# Reading a binder interface through its mutations: a DUF4258 domain

The surface this binder covers is a largely greasy patch on its target, built from helix, strand and loop residues, with a few acidic side chains among them. The target is a DUF4258 domain-containing protein from Pseudomonadota, and the sequence shown may be one domain of it. The binder is a 74-residue minibinder.

Target sequence: MGQASISRIRDCIRSLNYAVSLHAAEGLDDDNLTIFDLESIILSGRIVERQRDHDWGERKYLIRGRTSDGREAEAAVKLGFDHITLVVITVYLV

Starting binder sequence: MSEKFIKLVKEGVQLLKDYNIDVEEFPFKSAKEFKEFLKKYQGDEIPAREFRALYMLFQFFSPEEIKELIEALQ

The two are predicted to dock like this:
């Protein structure tokens, strides 16, 4: 099991192999962002932090990118237990 | 209205038809209420297809507007 690349993460978005956590959905609501903004942040973004812990059941990536209208934002993501589905953990404007 | 937005609206309407959803049951104001409606999810995760299409519809349109979209896209 290798770590995810930004290319793999973007592929998850393009193929709809992702899910939005309740926390991330609430973050979108809080900042008045749409699903288009979430996808834009990840598709335009770069990995700015990788977390690899000894539990290795979770690998988390912080993506910094831009909303559809160009505002800077971050999304925290992980691969799900199936190692195929991307889970969006949180989203916020920077 | 962009081509991407129109396609997503049509997808949402088709999901409403596929799920046989009564739009009057669906006036939610938060992600929590949306998740409660889509009770098939386990845990705190909402699959992208349902979130992209259904949640976006109800973010941008009233139930009355959604009924009009359903009729127009028959």
């Amino acid at each position: 099991m290798g770590q995810a690349s930004i290319s793999r993460i973007r592929d998850c978005i393009r193929s709809l192999n992702y899910a939005v956590s309740l926390h991330a959905a609430e973050g979108l609501d809080d900042d008045n962002l749409t699903i288009f903004d979430l996808e834009s942040i990840i598709l335009s973004g770069r990995i700015v932090e990788r977390q690899r812990d000894h539990d290795w059941g979770e690998r988390k990536y912080l993506i910094r990118g831009r909303t559809s209208d160009g505002r800077e934002a971050e999304a925290a993501v992980k691969l799900g237990f199936d190692h195929i589905t991307l889970v969006v953990i949180t989203v916020y404007l920077v | 209205m962009s081509e991407k937005f129109i396609k997503l609206v049509k997808e949402g309407v088709q999901l409403l038809k596929d799920y046989n959803i009564d739009v009057e049951e669906f006036p939610f104001k938060s992600a929590k209420e949306f998740k409660e409606f889509l009770k098939k999810y386990q845990g705190d995760e909402i699959p992208a297809r349902e979130f992209r299409a259904l949640y976006m519809l109800f973010q941008f349109f009233s139930p009355e507007e959604i009924k009009e979209l359903i009729e127009a896209l028959q």

On the target, Leu22, Ala25, Leu28, Ile35 and Phe36 supply helical grease, while Glu26, Asp29 and Glu39 add negative charge. Tyr18, Ala19, Val20 and Val87 lie in strands, and Leu16, Ser21, Leu33 and Thr34 in loops. The binder meets this surface mainly with helix 1, helix 3 and the loop before helix 3.

Every effect described here rests on an interface score from a structure prediction model, and the structures too are computed, not measured. Whether any of these designs really binds is unknown. Each variant is compared with the current lead, which at first is the starting design.

## I46L/P47V

Both mutations fall in the binder loop before helix 3. Ile46 shares a backbone-to-backbone hydrogen bond with target Val20, and Pro47 only grazes target Tyr18 and Ala19. Verdict on I46L/P47V?

Result: Predicted detrimental. The model no longer places the variant confidently, so no new contacts can be read. Leucine and valine are still greasy, so polarity does not explain the drop. The current lead stays.

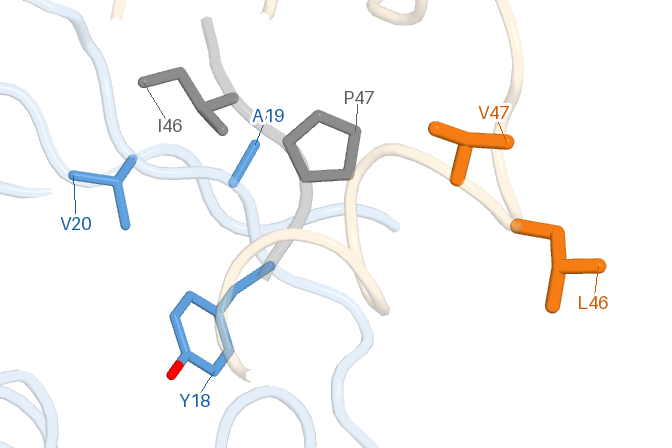
Close-up of I46L/P47V, with the old side chains gray, the new ones orange and target residues Tyr18, Ala19 and Val20 blue. Here and below, any dashes link polar atoms that lie close in one sampled model; only those that persist from model to model count as bonds in the text.

## D44N/A48Y

Asp44, in the same loop, has a backbone-to-backbone hydrogen bond with target Leu22. Ala48, at the start of helix 3, has one with target Tyr18 and also rests against that residue. Is this binder a worse binder after D44N/A48Y than the current lead is?

Result: Yes, it is predicted to bind worse. The interface has no trustworthy placement. Tyrosine is far larger than alanine, so crowding near target Tyr18 may contribute, though D44N changes at the same time. Neither mutation is kept.

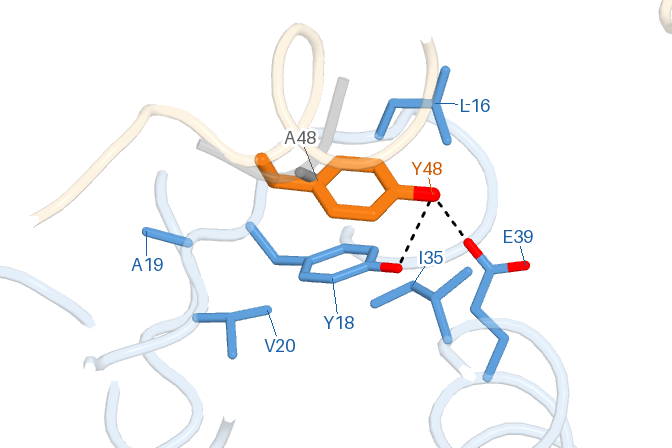
Close-up of A48Y beside target residues Leu16, Tyr18, Ala19, Val20, Ile35 and Glu39.

## A48E/F51H/M56S

All three mutations are in helix 3. Ala48 pairs with and touches target Tyr18, Phe51 covers target Val20, Ala25, Leu28 and Ile35, and Met56 covers target Phe36. True or false: the A48E/F51H/M56S variant is predicted to bind the target less tightly than the current lead does.

Result: True; it is predicted to bind less tightly. No reliable set of new contacts emerges. All three replacements are more polar, which probably suits this greasy surface poorly, but their effects cannot be separated. The current lead is unchanged.

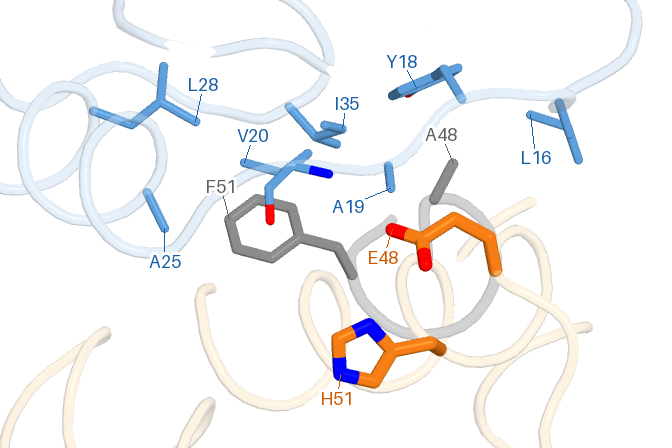
Close-up of A48E/F51H with target residues including Tyr18, Val20, Ala25, Leu28 and Ile35.

## D44N/E45D/R52Q

Asp44 holds its backbone bond to target Leu22, and its loop neighbor Glu45 lies against target Val87. Arg52, in helix 3, covers target Leu16 and Ile35 and forms a salt bridge with target Glu39. Verdict on D44N/E45D/R52Q?

Result: Predicted detrimental. The variant's pose is too uncertain to show what replaces those contacts. Glutamine is neutral and cannot keep a salt bridge with target Glu39, a likely part of the cost. All three mutations are dropped.

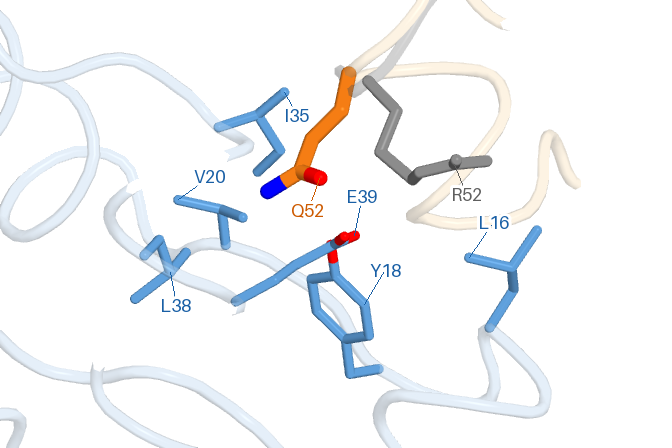
Close-up of R52Q near target residues Leu16, Tyr18, Val20, Ile35, Leu38 and Glu39.

## P47S/A48E

Pro47 makes only slight contact with target Tyr18 and Ala19. Ala48 beside it bonds through its backbone to target Tyr18 and sits against it. Is this binder a worse binder after P47S/A48E than the current lead is?

Result: Yes, it is predicted to bind worse. The model gives no dependable view of Ser47 or Glu48. Glutamate brings both bulk and charge to a spot held by a small, neutral residue, which may be unfavorable. The current lead remains as it was.

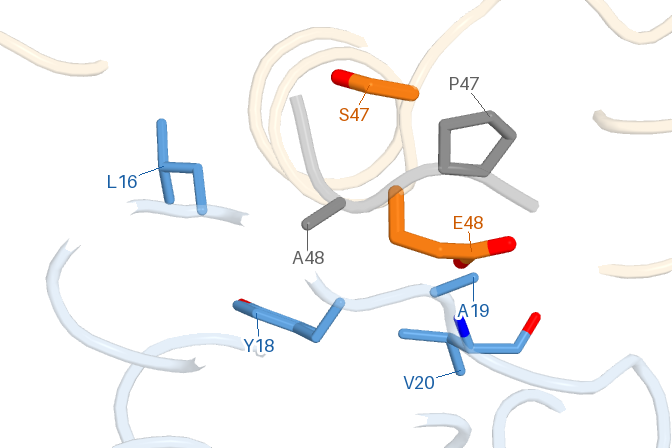
Close-up of P47S/A48E with target residues Leu16, Tyr18, Ala19 and Val20.

## S30T/A48G

Ser30, in the loop before helix 2, has no lasting contact with the target. Ala48 has its backbone bond and side-chain contact with target Tyr18. True or false: the S30T/A48G variant is predicted to bind the target less tightly than the current lead does.

Result: True; it is predicted to bind less tightly. Again the placement cannot be trusted. Glycine lacks alanine's methyl group and is more flexible, so helix 3 may be less well held at its start, although S30T could also matter. Neither mutation carries forward.

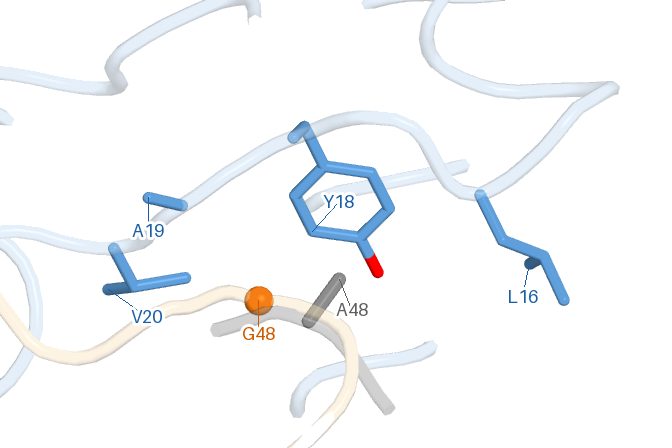
Close-up of A48G with target residues Leu16, Tyr18, Ala19 and Val20.

## K4L/P47M

Lys4, in helix 1, lies over target Phe36 and forms a salt bridge with target Glu39. Pro47, in the loop, lightly brushes target Tyr18 and Ala19. Verdict on K4L/P47M?

Result: Predicted detrimental. The new contacts are unresolved. Leucine could still offer grease to target Phe36, but it has no charge for target Glu39, a plausible loss. P47M may share the blame, and the current lead holds.

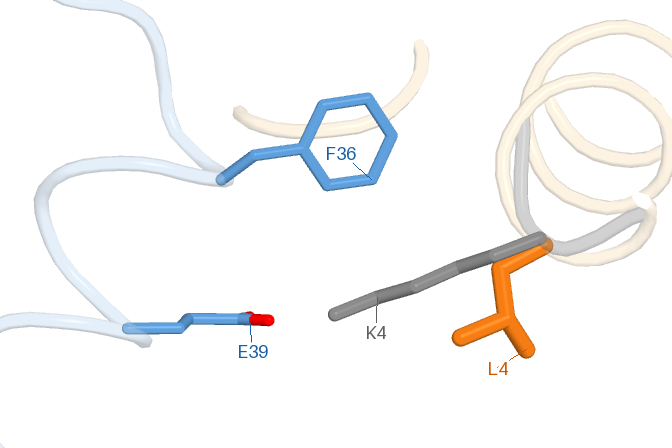
Close-up of K4L beside target residues Phe36 and Glu39.

## K35V/L73Y

Lys35 is in helix 2 and Leu73 in helix 4. Neither has a steady contact with the target. Is this binder a worse binder after K35V/L73Y than the current lead is?

Result: No, it is predicted to bind better, by a large margin. Val35 now rests on target Ala25, while Tyr73 still touches nothing on the target. Elsewhere, Arg52 gains contact with target Tyr18, and Tyr55 gains contact with target Leu28 and a hydrogen bond to the backbone of target Leu33. Swapping a charged chain for a greasy one beside alanine probably helps, but L73Y came with it. Both mutations are kept, making this variant the current lead.

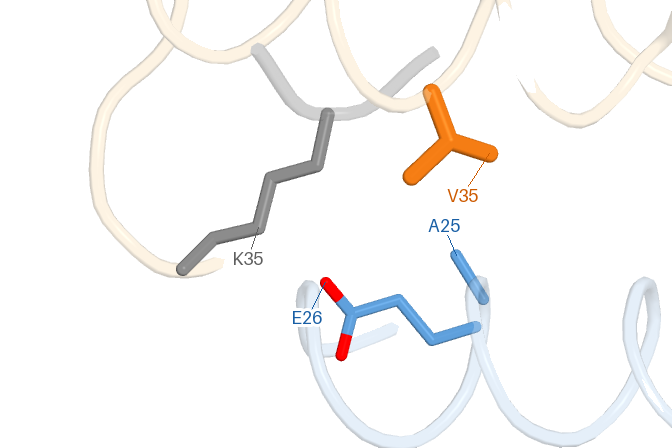
Close-up of K35V near target residues Ala25 and Glu26.

## I46M/F51Y

In the current lead, Ile46 keeps its backbone bond to target Val20 and also touches target Leu22. Phe51 covers target Val20, Ala25, Leu28 and Ile35. True or false: the I46M/F51Y variant is predicted to bind the target less tightly than the current lead does.

Result: True; it is predicted to bind much less tightly. No firm pose survives. Tyrosine keeps the aromatic ring but adds a polar hydroxyl, which may fit badly among those greasy target residues. I46M is a second possible cause. Both are discarded.

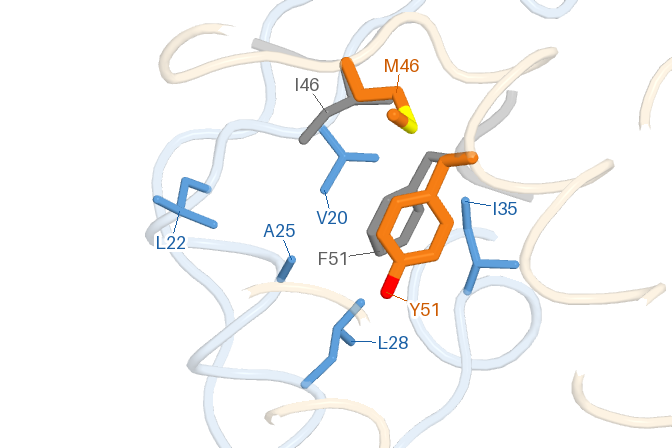
Close-up of I46M/F51Y with target residues Val20, Leu22, Ala25, Leu28 and Ile35.

## G43K/R52G

Gly43, in the loop after helix 2, just reaches target Leu22. Arg52 spans target Leu16, Tyr18, Ile35 and Glu39, with a salt bridge to the last. Verdict on G43K/R52G?

Result: Predicted strongly detrimental. The model cannot settle where the variant sits. Glycine has no side chain with which to replace arginine's contacts or charge, which likely hurts, though G43K is not tested separately. The current lead stands.

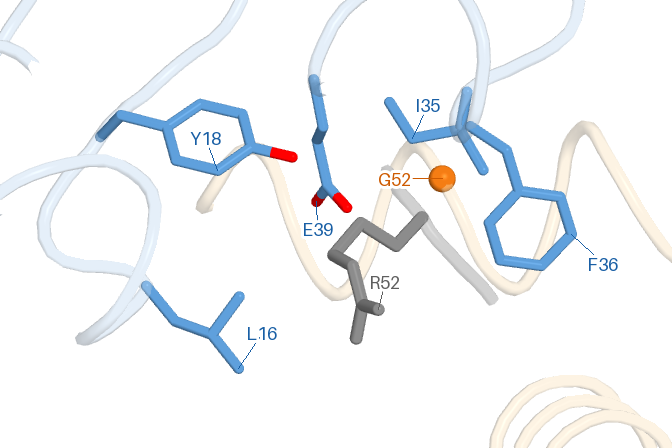
Close-up of R52G with target residues Leu16, Tyr18, Ile35, Phe36 and Glu39.

## D44Y/A48W/R52V

Asp44 bonds through its backbone to target Leu22. Ala48 does the same with target Tyr18 and touches target Leu16 and Tyr18. Arg52 covers target Leu16, Tyr18, Ile35 and Glu39 and keeps its salt bridge with Glu39. Is this binder a worse binder after D44Y/A48W/R52V than the current lead is?

Result: Yes, it is predicted to bind much worse. None of the replacements has a clear position. Valine cannot carry arginine's charge to target Glu39, one likely loss among three simultaneous changes. None of them is adopted.

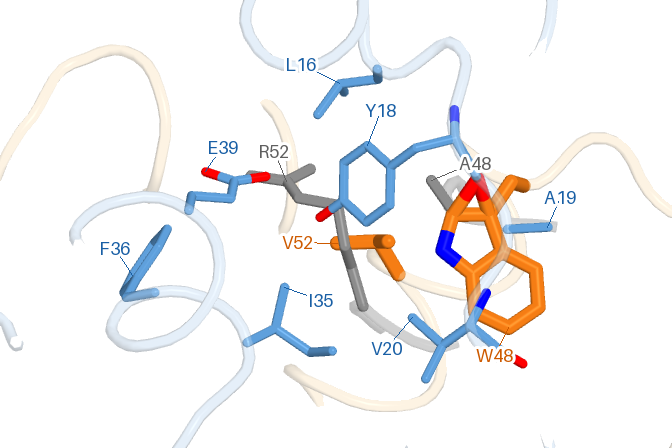
Close-up of A48W/R52V with target residues including Leu16, Tyr18, Ile35 and Glu39.

## F51L/Y55L

Phe51 covers target Val20, Ala25, Leu28 and Ile35. One helical turn on, Tyr55 touches target Leu28 and Thr34 and hydrogen-bonds to the backbone of target Asp29 and Leu33. True or false: the F51L/Y55L variant is predicted to bind the target less tightly than the current lead does.

Result: True; it is predicted to bind much less tightly. The new interface is left undefined. Leucine is greasy but has neither an aromatic ring nor a hydroxyl, so Leu55 cannot make tyrosine's side-chain hydrogen bonds. Which mutation costs more is unknown, and both are rejected.

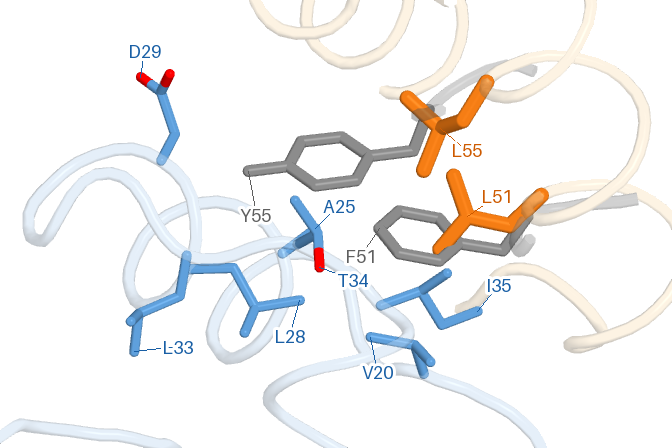
Close-up of F51L/Y55L with target residues including Val20, Leu28, Leu33 and Thr34.

## D44N/E45L/F51Y

Asp44 provides a backbone bond to target Leu22, Glu45 leans on target Val87, and Phe51 covers target Val20, Ala25, Leu28 and Ile35. Verdict on D44N/E45L/F51Y?

Result: Predicted strongly detrimental. Contacts in the variant cannot be assigned. As before, tyrosine's added hydroxyl may be unwelcome at position 51, but the two loop mutations prevent a clean reading. The current lead is retained.

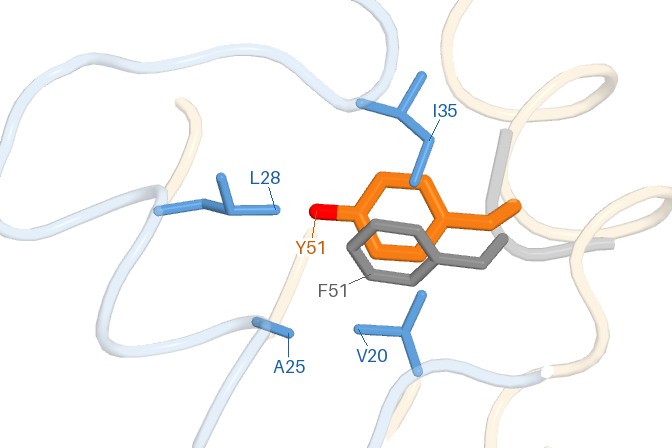
Close-up of F51Y with target residues Val20, Ala25, Leu28 and Ile35.

## V35R/F51Y/K67E

Val35 rests on target Ala25, and Phe51 on target Val20, Ala25, Leu28 and Ile35. Lys67, in helix 4, has no steady target contact. Is this binder a worse binder after V35R/F51Y/K67E than the current lead is?

Result: Yes, it is predicted to bind much worse. The binding pose is lost to uncertainty. Arginine returns a positive charge to position 35, and both it and Tyr51 add polarity near greasy target residues, a probable penalty. No single mutation can be blamed, and Val35 stays.

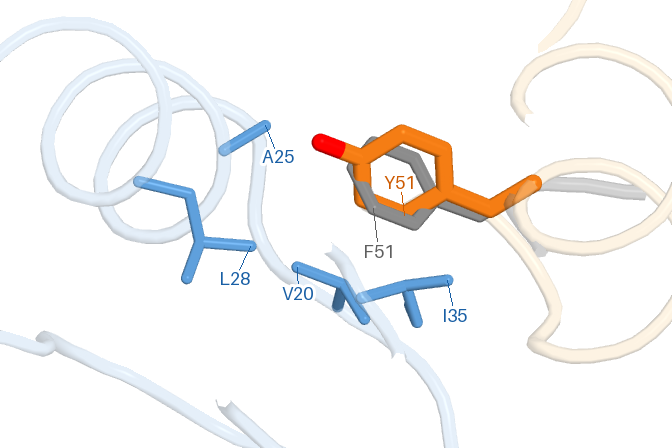
Close-up of F51Y against target residues Val20, Ala25, Leu28 and Ile35.

## K29A/F34L/K39Q

Lys29, in the loop before helix 2, and Phe34, within that helix, have no steady contact with the target. Lys39, further along the helix, touches target Leu22 and forms a salt bridge with target Glu26. True or false: the K29A/F34L/K39Q variant is predicted to bind the target less tightly than the current lead does.

Result: False; it is predicted to bind more tightly. Gln39 barely reaches target Leu22, and Ala29 and Leu34 touch nothing there. Ala31 now contacts target Ala25 and Leu28, and its backbone hydrogen-bonds to target Asp29. Against that, Asp44 loses its bond to target Leu22, Ile46 its contact with Leu22, and Phe51 its contact with Ala25. The gains at Ala31 may outweigh the losses, but contacts alone do not settle it. All three mutations join the current lead.

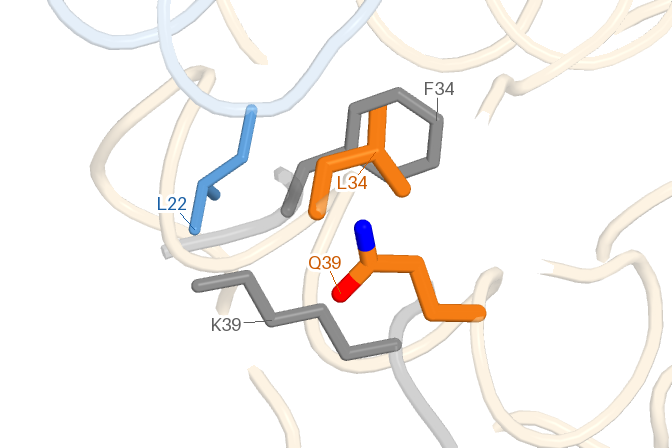
Close-up of F34L/K39Q near target residue Leu22.

## S30T/A31T

Ser30 lightly touches target Asp29. Ala31, at the start of helix 2, covers target Ala25 and Leu28 and bonds through its backbone to target Asp29. Verdict on S30T/A31T?

Result: Predicted strongly detrimental. The altered segment has no credible placement. Threonine is bulkier and more polar than alanine, which may disturb the contact at position 31, with S30T a possible contributor. The current lead is untouched.

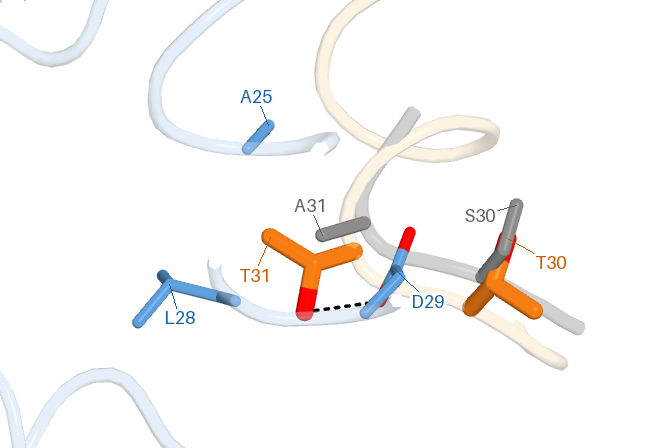
Close-up of S30T/A31T with target residues Ala25, Leu28 and Asp29.

## A48P/F60M

Ala48 keeps its backbone bond and contact with target Tyr18. Phe60, late in helix 3, covers target Thr34 and Phe36. Is this binder a worse binder after A48P/F60M than the current lead is?

Result: Yes, it is predicted to bind much worse. No secure contacts can be listed. Proline often disturbs helices, and methionine lacks phenylalanine's aromatic ring. Either could matter. Both mutations are set aside.

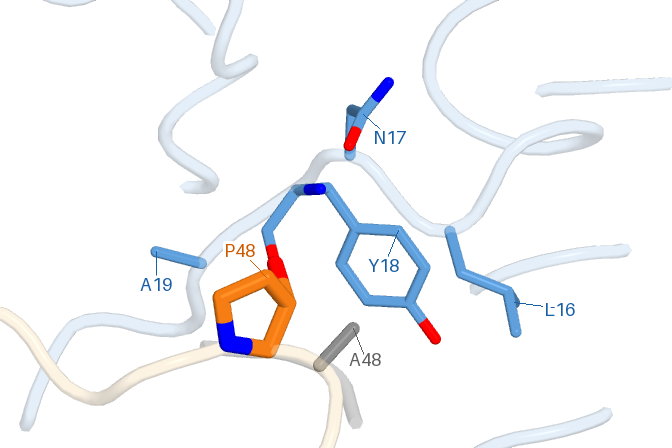
Close-up of A48P with target residues Leu16, Asn17, Tyr18 and Ala19.

## S30N/A48V

Ser30 lightly meets target Asp29, while Ala48 pairs with and touches target Tyr18. True or false: the S30N/A48V variant is predicted to bind the target less tightly than the current lead does.

Result: True; it is predicted to bind much less tightly. This time the new contacts are visible. Asn30 rests on target Asp29, and Val48 keeps the backbone bond and touches target Leu16 and Tyr18. Elsewhere, Glu45 loses target Ser21 and Arg52 loses its packing on target Glu39. Those losses seem small beside the size of the drop, so the contacts do not fully explain it. The current lead survives.

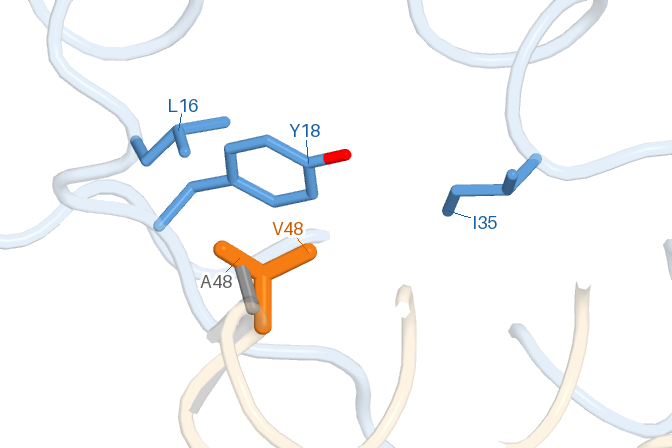
Close-up of A48V with target residues Leu16, Tyr18 and Ile35.

## Q42L/K67Q

Gln42, in helix 2, and Lys67, in helix 4, both lack steady contact with the target. Verdict on Q42L/K67Q?

Result: Predicted beneficial. Leu42 and Gln67 still do not touch the target. Ala48 gains contact with target Leu16, while Arg49 loses its contact there and its hydrogen bond to the backbone of target Ser15. This mixed exchange does not explain the gain. Both mutations are kept.

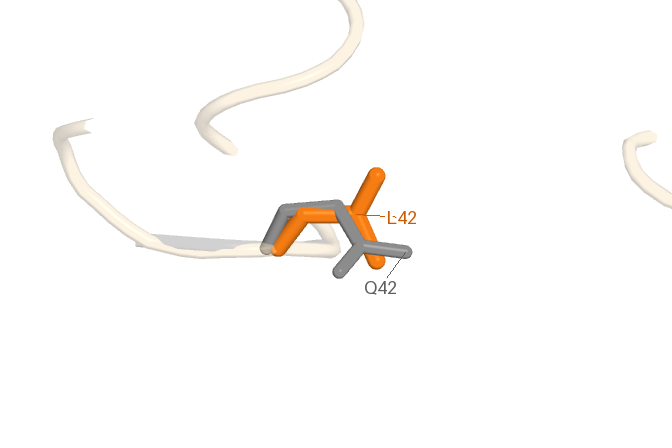
Close-up of Q42L, with no target residue close enough to be drawn.

## The final design

The last current lead is the best design overall, and it is predicted to bind far better than the starting one. It carries K29A, F34L, K35V, K39Q, Q42L, K67Q and L73Y.

Final binder sequence: MSEKFIKLVKEGVQLLKDYNIDVEEFPFASAKELVEFLQKYLGDEIPAREFRALYMLFQFFSPEEIQELIEAYQ

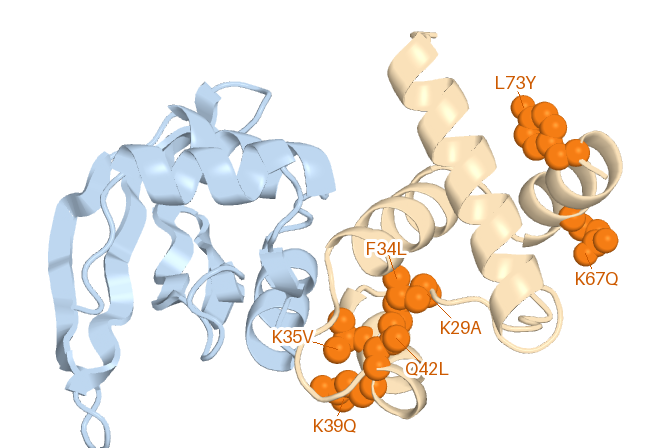
The whole final complex, with the target pale blue, the binder pale orange and the side chains that differ from the start shown as orange spheres.

## What this target wants from a binder

The predictions favor a greasy, aromatic center in helix 3. Phe51 lies against target Val20, Leu28 and Ile35, and histidine, leucine and tyrosine all fared worse there, though always alongside other mutations. Tyr55 pairs a ring with a hydroxyl that bonds to the backbone of target Leu33. Met56 and Phe60 cover target Phe36, and their more polar or non-aromatic replacements came only in losing combinations.

Around that center, positive charge appears useful opposite target Glu39. Arg52 supplies it in the final design, and every neutral replacement tried was in a variant predicted to be worse. Position 48 seems to want alanine: larger, charged, more flexible and helix-disturbing residues all accompanied losses, and even valine, which kept the local contacts, did no better.

Helix 2 favors small or greasy residues facing target Ala25, namely Ala31 and Val35, and charge at position 35 looks best avoided. In the loop, Ile46 and Glu45 are worth keeping, since no substitution there accompanied a gain.

The final lesson is one of restraint. All the predicted gains came from mutations in or near helices 2 and 4, mostly at positions with no steady target contact, while the established contacts of helix 3 were left alone. Because mutations were tested in groups, these remain preferences to test one at a time, not rules.